Side-chain changes in a nanobody designed against BB0238

The target was BB0238 from Borreliella burgdorferi.

Target sequence: GAMGAPKIEYIAQRERSKNQDKIIKFQFGKFARALISRNFDLFDSVIADKVNVMGQFESKNDFISTLSSASSKADADELEYLSVDDYYDLKSLKISKSNDTSFAVNVNAKKNDVTKNFPFWKERQTLIFTTEDDNNWFLSSIN

Starting nanobody, numbered sequentially along the chain: QVQLQESGGGLVQPGGSLRLSCAASGTTSSLRLMGWYRQAPGKERELVASIFPNGYTNYAESVEGRFTISRDNVKNTLYLQMNSLKPEDTAMYYCRDFKTDSWGQGTQVTVSS

Computed backbone of the complex, before any changes:
Amino acid sequence: GAMGAPKIEYIAQRERSKNQDKIIKFQFGKFARALISRNFDLFDSVIADKVNVMGQFESKNDFISTLSSASSKADADELEYLSVDDYYDLKSLKISKSNDTSFAVNVNAKKNDVTKNFPFWKERQTLIFTTEDDNNWFLSSIN
Amino acid sequence: QVQLQESGGGLVQPGGSLRLSCAASGTTSSLRLMGWYRQAPGKERELVASIFPNGYTNYAESVEGRFTISRDNVKNTLYLQMNSLKPEDTAMYYCRDFKTDSWGQGTQVTVSS
């Protein structure tokens, strides 16, 4: 009531939002590490069942296949020495809430010997993470 | 299975233009993510341009502003318009359907005076 109920709810909402931002940053990191390692299981754990790629919906398996077919086996061995910083300018990373079930990660991306062959790889990317259960967040769009 | 056939390559002088075509057959009428790659002697195959069903396009930095990818959905044909050609554009050019991981046989582009 008048004693501070709005303030208490504000504090609780702020703490929930900080926790969600941490989760989204972790999920973005997982996607980036999957790109580096070409780890199919890691991709599977972070990508939604359907993903919007540059305005076109793809199944998870089709999207992972696209990511996997963009490089040779020799390129896969070379990926062991790359880091996230070779793919993304992490200082540019900004996370914003779109709504209660959707967050946007805006980040500048880098071209390298691997990503130059990805058909969707843009210098400025927006990755959308969504949830159906408030606990599990998945990449559902990359633009 | 999708079958892809490239054509339109040839010999051209620096600054000239060529238009490559890639006819697709053995698929439904809907086109998927497609692209053009190229491979110069002694080099790895590299992506030149890609086009999504919704029309979004992406280009290698070395060709942006000079090359244009497009398609004709009625003819199931992918195009690459190459303007202001340079000797470093000399390569075998291939079209690719990413969903089926299908490739054409290639068409040679040679830029030389």

All complexes were modeled, and the binding outcomes drawn from them are predictions rather than measurements.

In the first step, the predicted effect of binder changes P53->D in CDR2 and D101->E in CDR3 was detrimental. The pair added a negative charge and lengthened an acidic side chain. Neither the start nor the variant could be placed reliably on the target, so contacts offered no explanation.

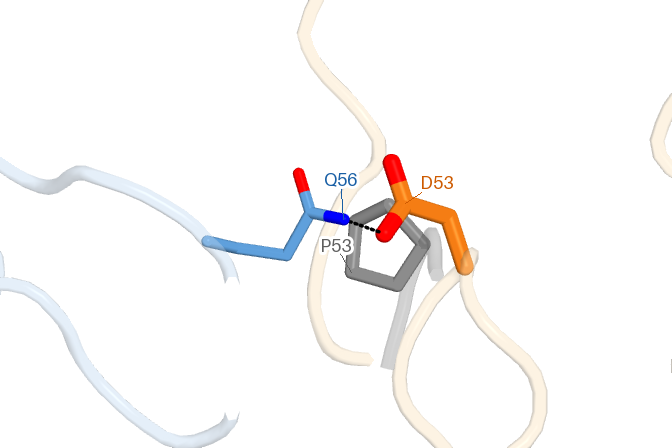
Binder P53->D near target Q56, with the old side chain gray, the new one orange and target residues blue. The close-ups each come from a single predicted structure, whose polar contacts are dashed; some don't hold up in repeat predictions, and the text doesn't count them.

With the start still the incumbent, or best design so far, R32->I in CDR1 lowered predicted affinity. Replacing a long cationic side chain with a branched hydrocarbon left the binding mode unresolved.

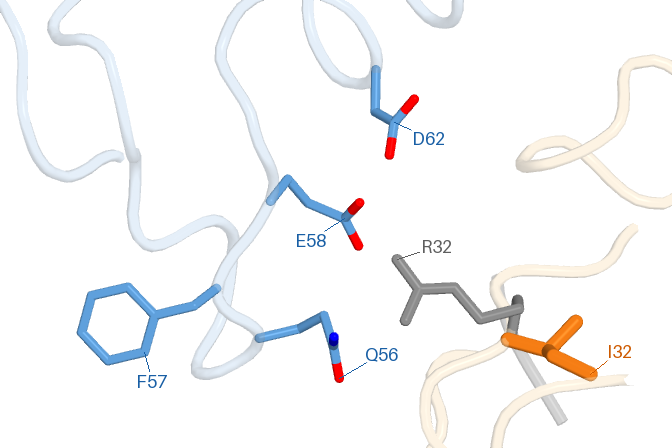
Binder R32->I with target Q56, F57, E58 and D62.

The next variant carried K99->Y in CDR3; computed affinity decreased relative to the incumbent. An aromatic ring replaced a positive charge, again without yielding a dependable complex.

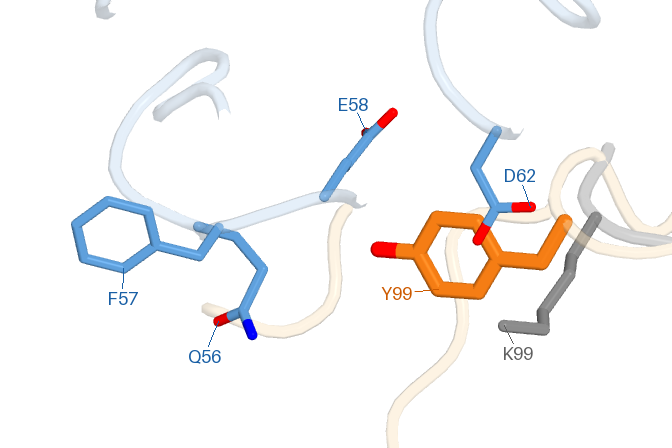
Binder K99->Y with target Q56, F57, E58 and D62.

The effect of N58->Q in CDR2 on modeled binding was unfavorable. The amide was retained on a side chain one methylene longer, but no partners could be assigned to either version.

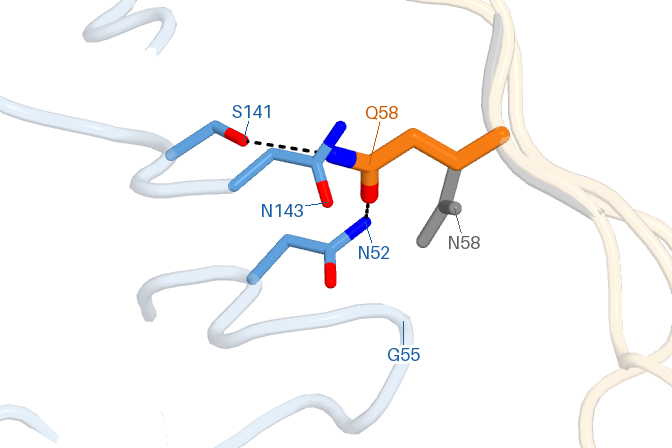
Binder N58->Q, with the old binder superposed on the new pose, beside target N52, G55, S141 and N143.

Against the same baseline, L33->Q in CDR1 reduced expected affinity. A hydrophobic side chain became polar, and the nanobody's placement remained too uncertain to interpret.

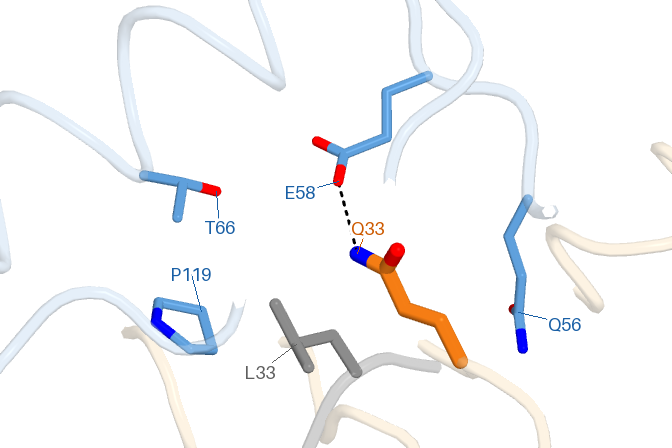
Binder L33->Q with target Q56, E58, T66 and P119.

With R32->Y on the binder, predicted affinity increased relative to the incumbent. A credible complex emerged, in which Y32 lay against Q56 and E58 on a target strand. The ring may have offered these side chains a broad, fairly rigid surface that flexible arginine and compact isoleucine did not. The change was carried forward.

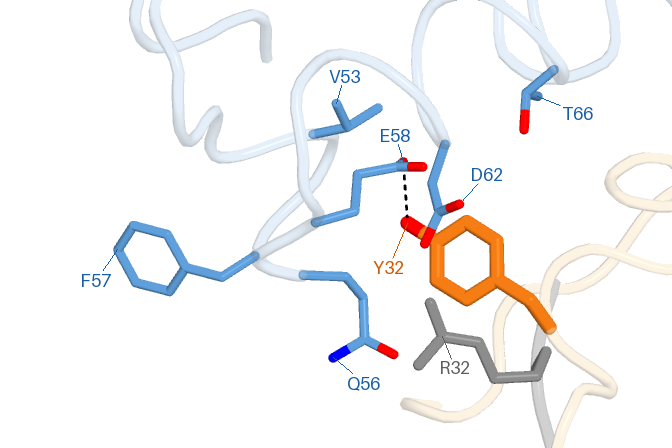
Binder R32->Y with target V53, Q56, F57, E58, D62 and T66.

The combined effect of Y56->F and Y59->F in CDR2 on computed binding was detrimental. Binder Y56 had rested on target M54 and K122, while Y59 only grazed target K111. Without the two hydroxyls the binding mode became uncertain, although neither had shown a hydrogen bond to the target that would explain this.

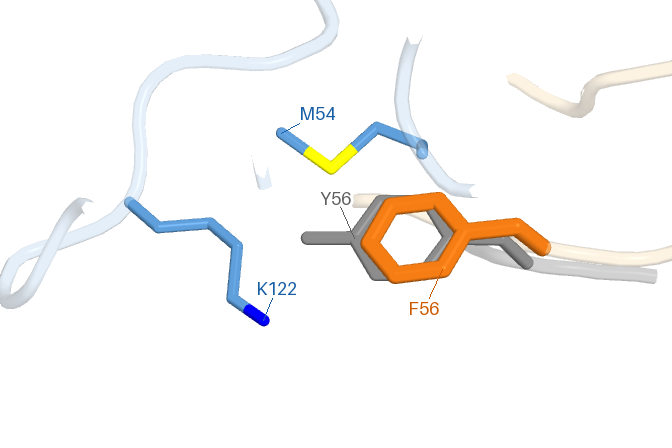
Binder Y56->F with target M54 and K122.

Compared with the incumbent, Y32->T together with S50->I in CDR2 sharply lowered predicted affinity. Y32 had contacted target Q56 and E58, and S50 had both touched target P119 and hydrogen-bonded to its backbone. The variant had no reliable placement. Threonine lacks the ring's reach and isoleucine lacks serine's hydroxyl, so either change could have been responsible.

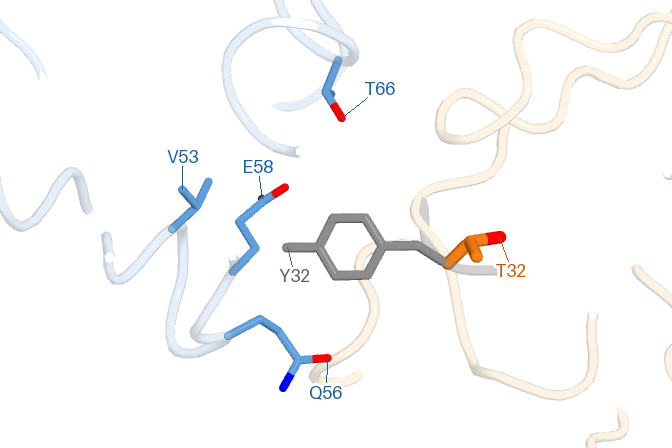
Binder Y32->T, superposed on the earlier design's pose, with target V53, Q56, E58 and T66.

The following step introduced L33->I; modeled affinity rose above that of the incumbent. Both isomers contacted P119 in a target loop. Elsewhere, binder F52 gained packing against target P119 and binder F98 against target T66, while binder Y32 and L47 lost their packing against target Q56 and P119, respectively. Branching nearer the backbone probably let the interface settle differently around the proline. I33 was retained alongside Y32.

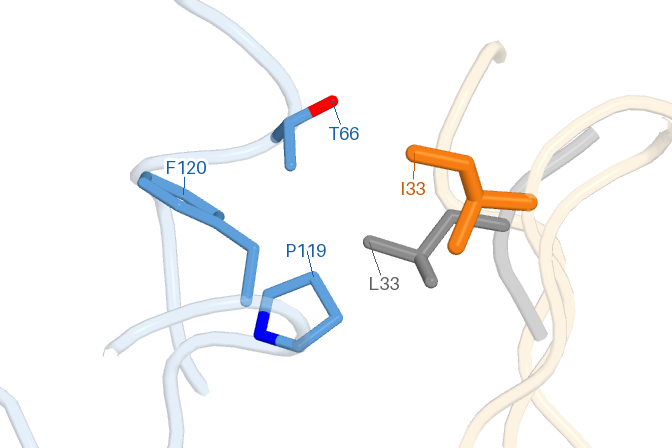
Binder L33->I with target T66, P119 and F120.

The predicted effect of S30->N and I33->V, both in CDR1, was favorable. Position 30 had no persistent target partner before or after, and V33 kept the contact with target P119. A smaller branched side chain thus seemed sufficient beside the proline, but the contacts did not show which change produced the gain. Both entered the incumbent.

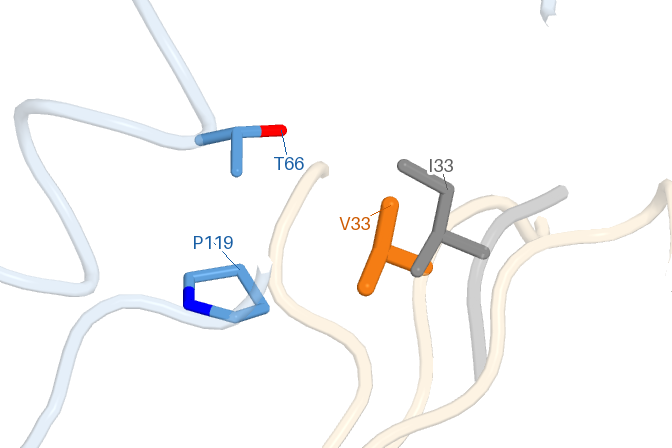
Binder I33->V with target T66 and P119.

From this baseline, P53->R with K99->R lowered computed affinity. R53 exchanged proline's packing against target Q56 for a salt bridge to target E58, and R99 preserved lysine's packing and salt bridge with target D62. Binder N54 and F98 lost their packing against target Q56 and A70, respectively. The added ion pair, which carries a desolvation cost, may not have compensated for the looser fit.

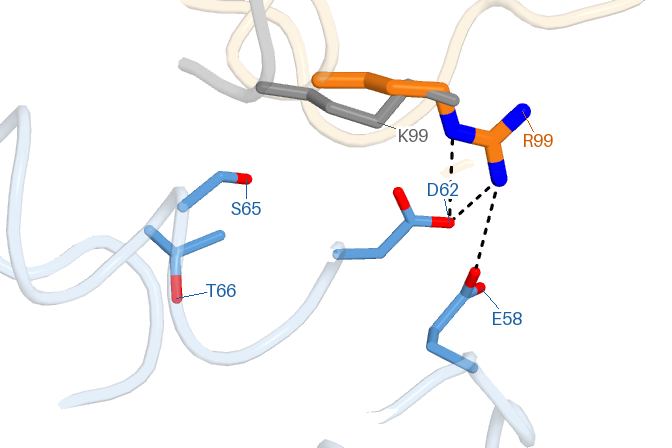
Binder K99->R with target E58, D62, S65 and T66.

Another variant combined Y32->L with T100->S in CDR3; expected affinity fell far below that of the incumbent. Y32 had leaned on target E58, T100 had no lasting target contact, and the new complex was poorly defined. Losing the ring was one possible cause, but T100 might also have supported the shape of its own loop.

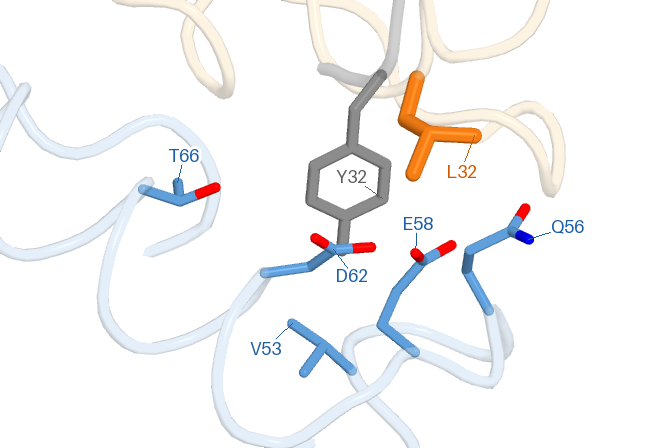
Binder Y32->L, superposed on the earlier design's pose, with target V53, Q56, E58, D62 and T66.

The effect of V33->L with P53->L on modeled binding was detrimental. L33 still met target P119, and L53 replaced proline's packing against target Q56 with a backbone hydrogen bond to that residue. Binder Y32 also gained a backbone hydrogen bond to Q56 and packing against target D62. These gains did not explain the decline, though restoring L33 was a plausible cause, given that isoleucine had outperformed it.

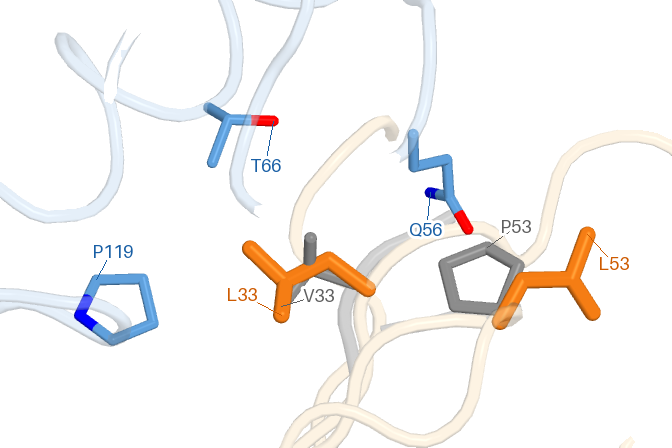
Binder V33->L and P53->L with target Q56, T66 and P119.

Relative to the incumbent, P53->R with Y56->F greatly reduced predicted affinity. P53 had contacted target Q56, and Y56 had lain against target M54 and F120, whereas the variant could not be positioned with confidence. Each change had already appeared in an unfavorable pair, but neither was tested alone.

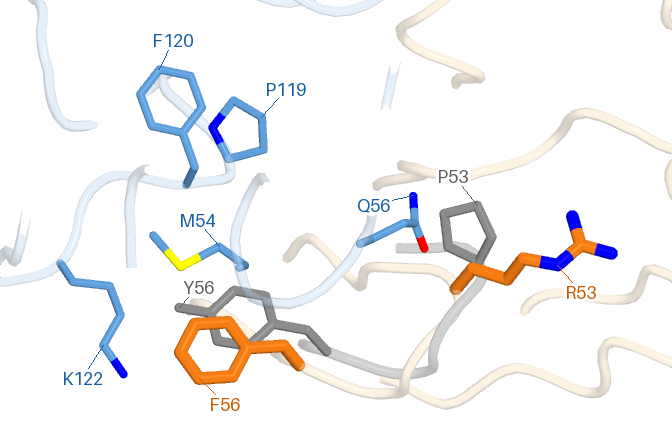
Binder Y56->F and P53->R with target M54, Q56, P119, F120 and K122.

With Y32->L and P53->L on the binder, computed affinity increased over the incumbent. L32 kept the contact with target E58 and added packing against target D62. Both leucines formed backbone hydrogen bonds to target Q56, while the proline's packing there and binder N54's bond to the backbone of target G55 were lost. Replacing proline frees a backbone amide and relaxes the loop, which may have helped it meet the target strand. Each leucine had fared worse with a different accompanying change, so neither could be credited alone. Both were kept.

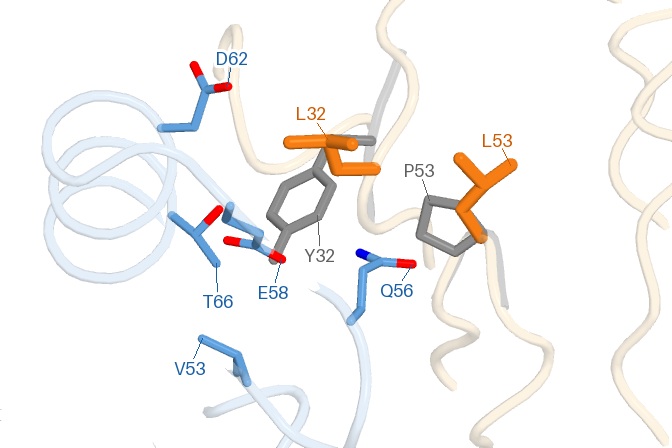
Binder Y32->L and P53->L with target V53, Q56, E58, D62 and T66.

The best design overall therefore carried S30->N, R32->L, L33->V and P53->L. It was predicted to bind far better than the start, with moderate confidence in its interface.

Final sequence: QVQLQESGGGLVQPGGSLRLSCAASGTTSNLLVMGWYRQAPGKERELVASIFLNGYTNYAESVEGRFTISRDNVKNTLYLQMNSLKPEDTAMYYCRDFKTDSWGQGTQVTVSS

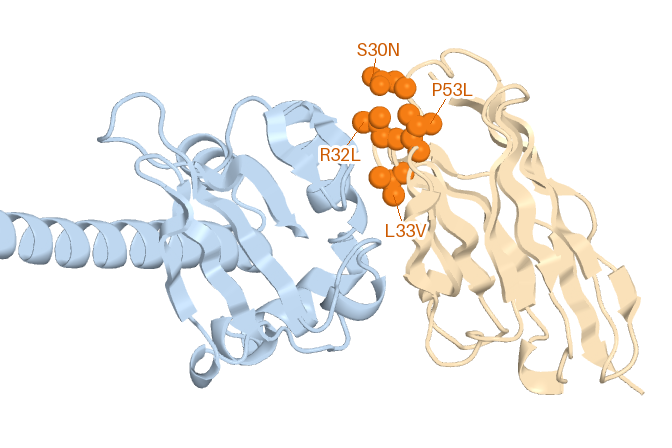
The whole final complex, with the target pale blue, the binder pale orange and side chains that differ from the start as orange spheres.

The predictions favored a binder that surrounded target P119 with nonpolar surface while hydrogen-bonding to the backbone of that loop and its neighbor N117. On the binder, this meant valine or isoleucine at 33, aromatic F52 and F98, and polar groups from Y37, S50 and N58. Along the target strand bearing Q56 and E58, they favored leucines at binder 32 and 53 together, combining packing with backbone hydrogen bonds; tyrosine also served at 32. Binder N54 and Y56 engaged target M54, cationic K99 paired with target D62, and binder R96, F98 and D101 met the target helix at S69.

The single changes disfavored by the predictions, all tested in the starting design, were R32->I, L33->Q, N58->Q and K99->Y. Evidence from paired changes argued more tentatively against a charge at binder 53, removal of the Y56 hydroxyl, a bulky hydrophobe at 50, threonine at 32, serine at 100 and a return to leucine at 33.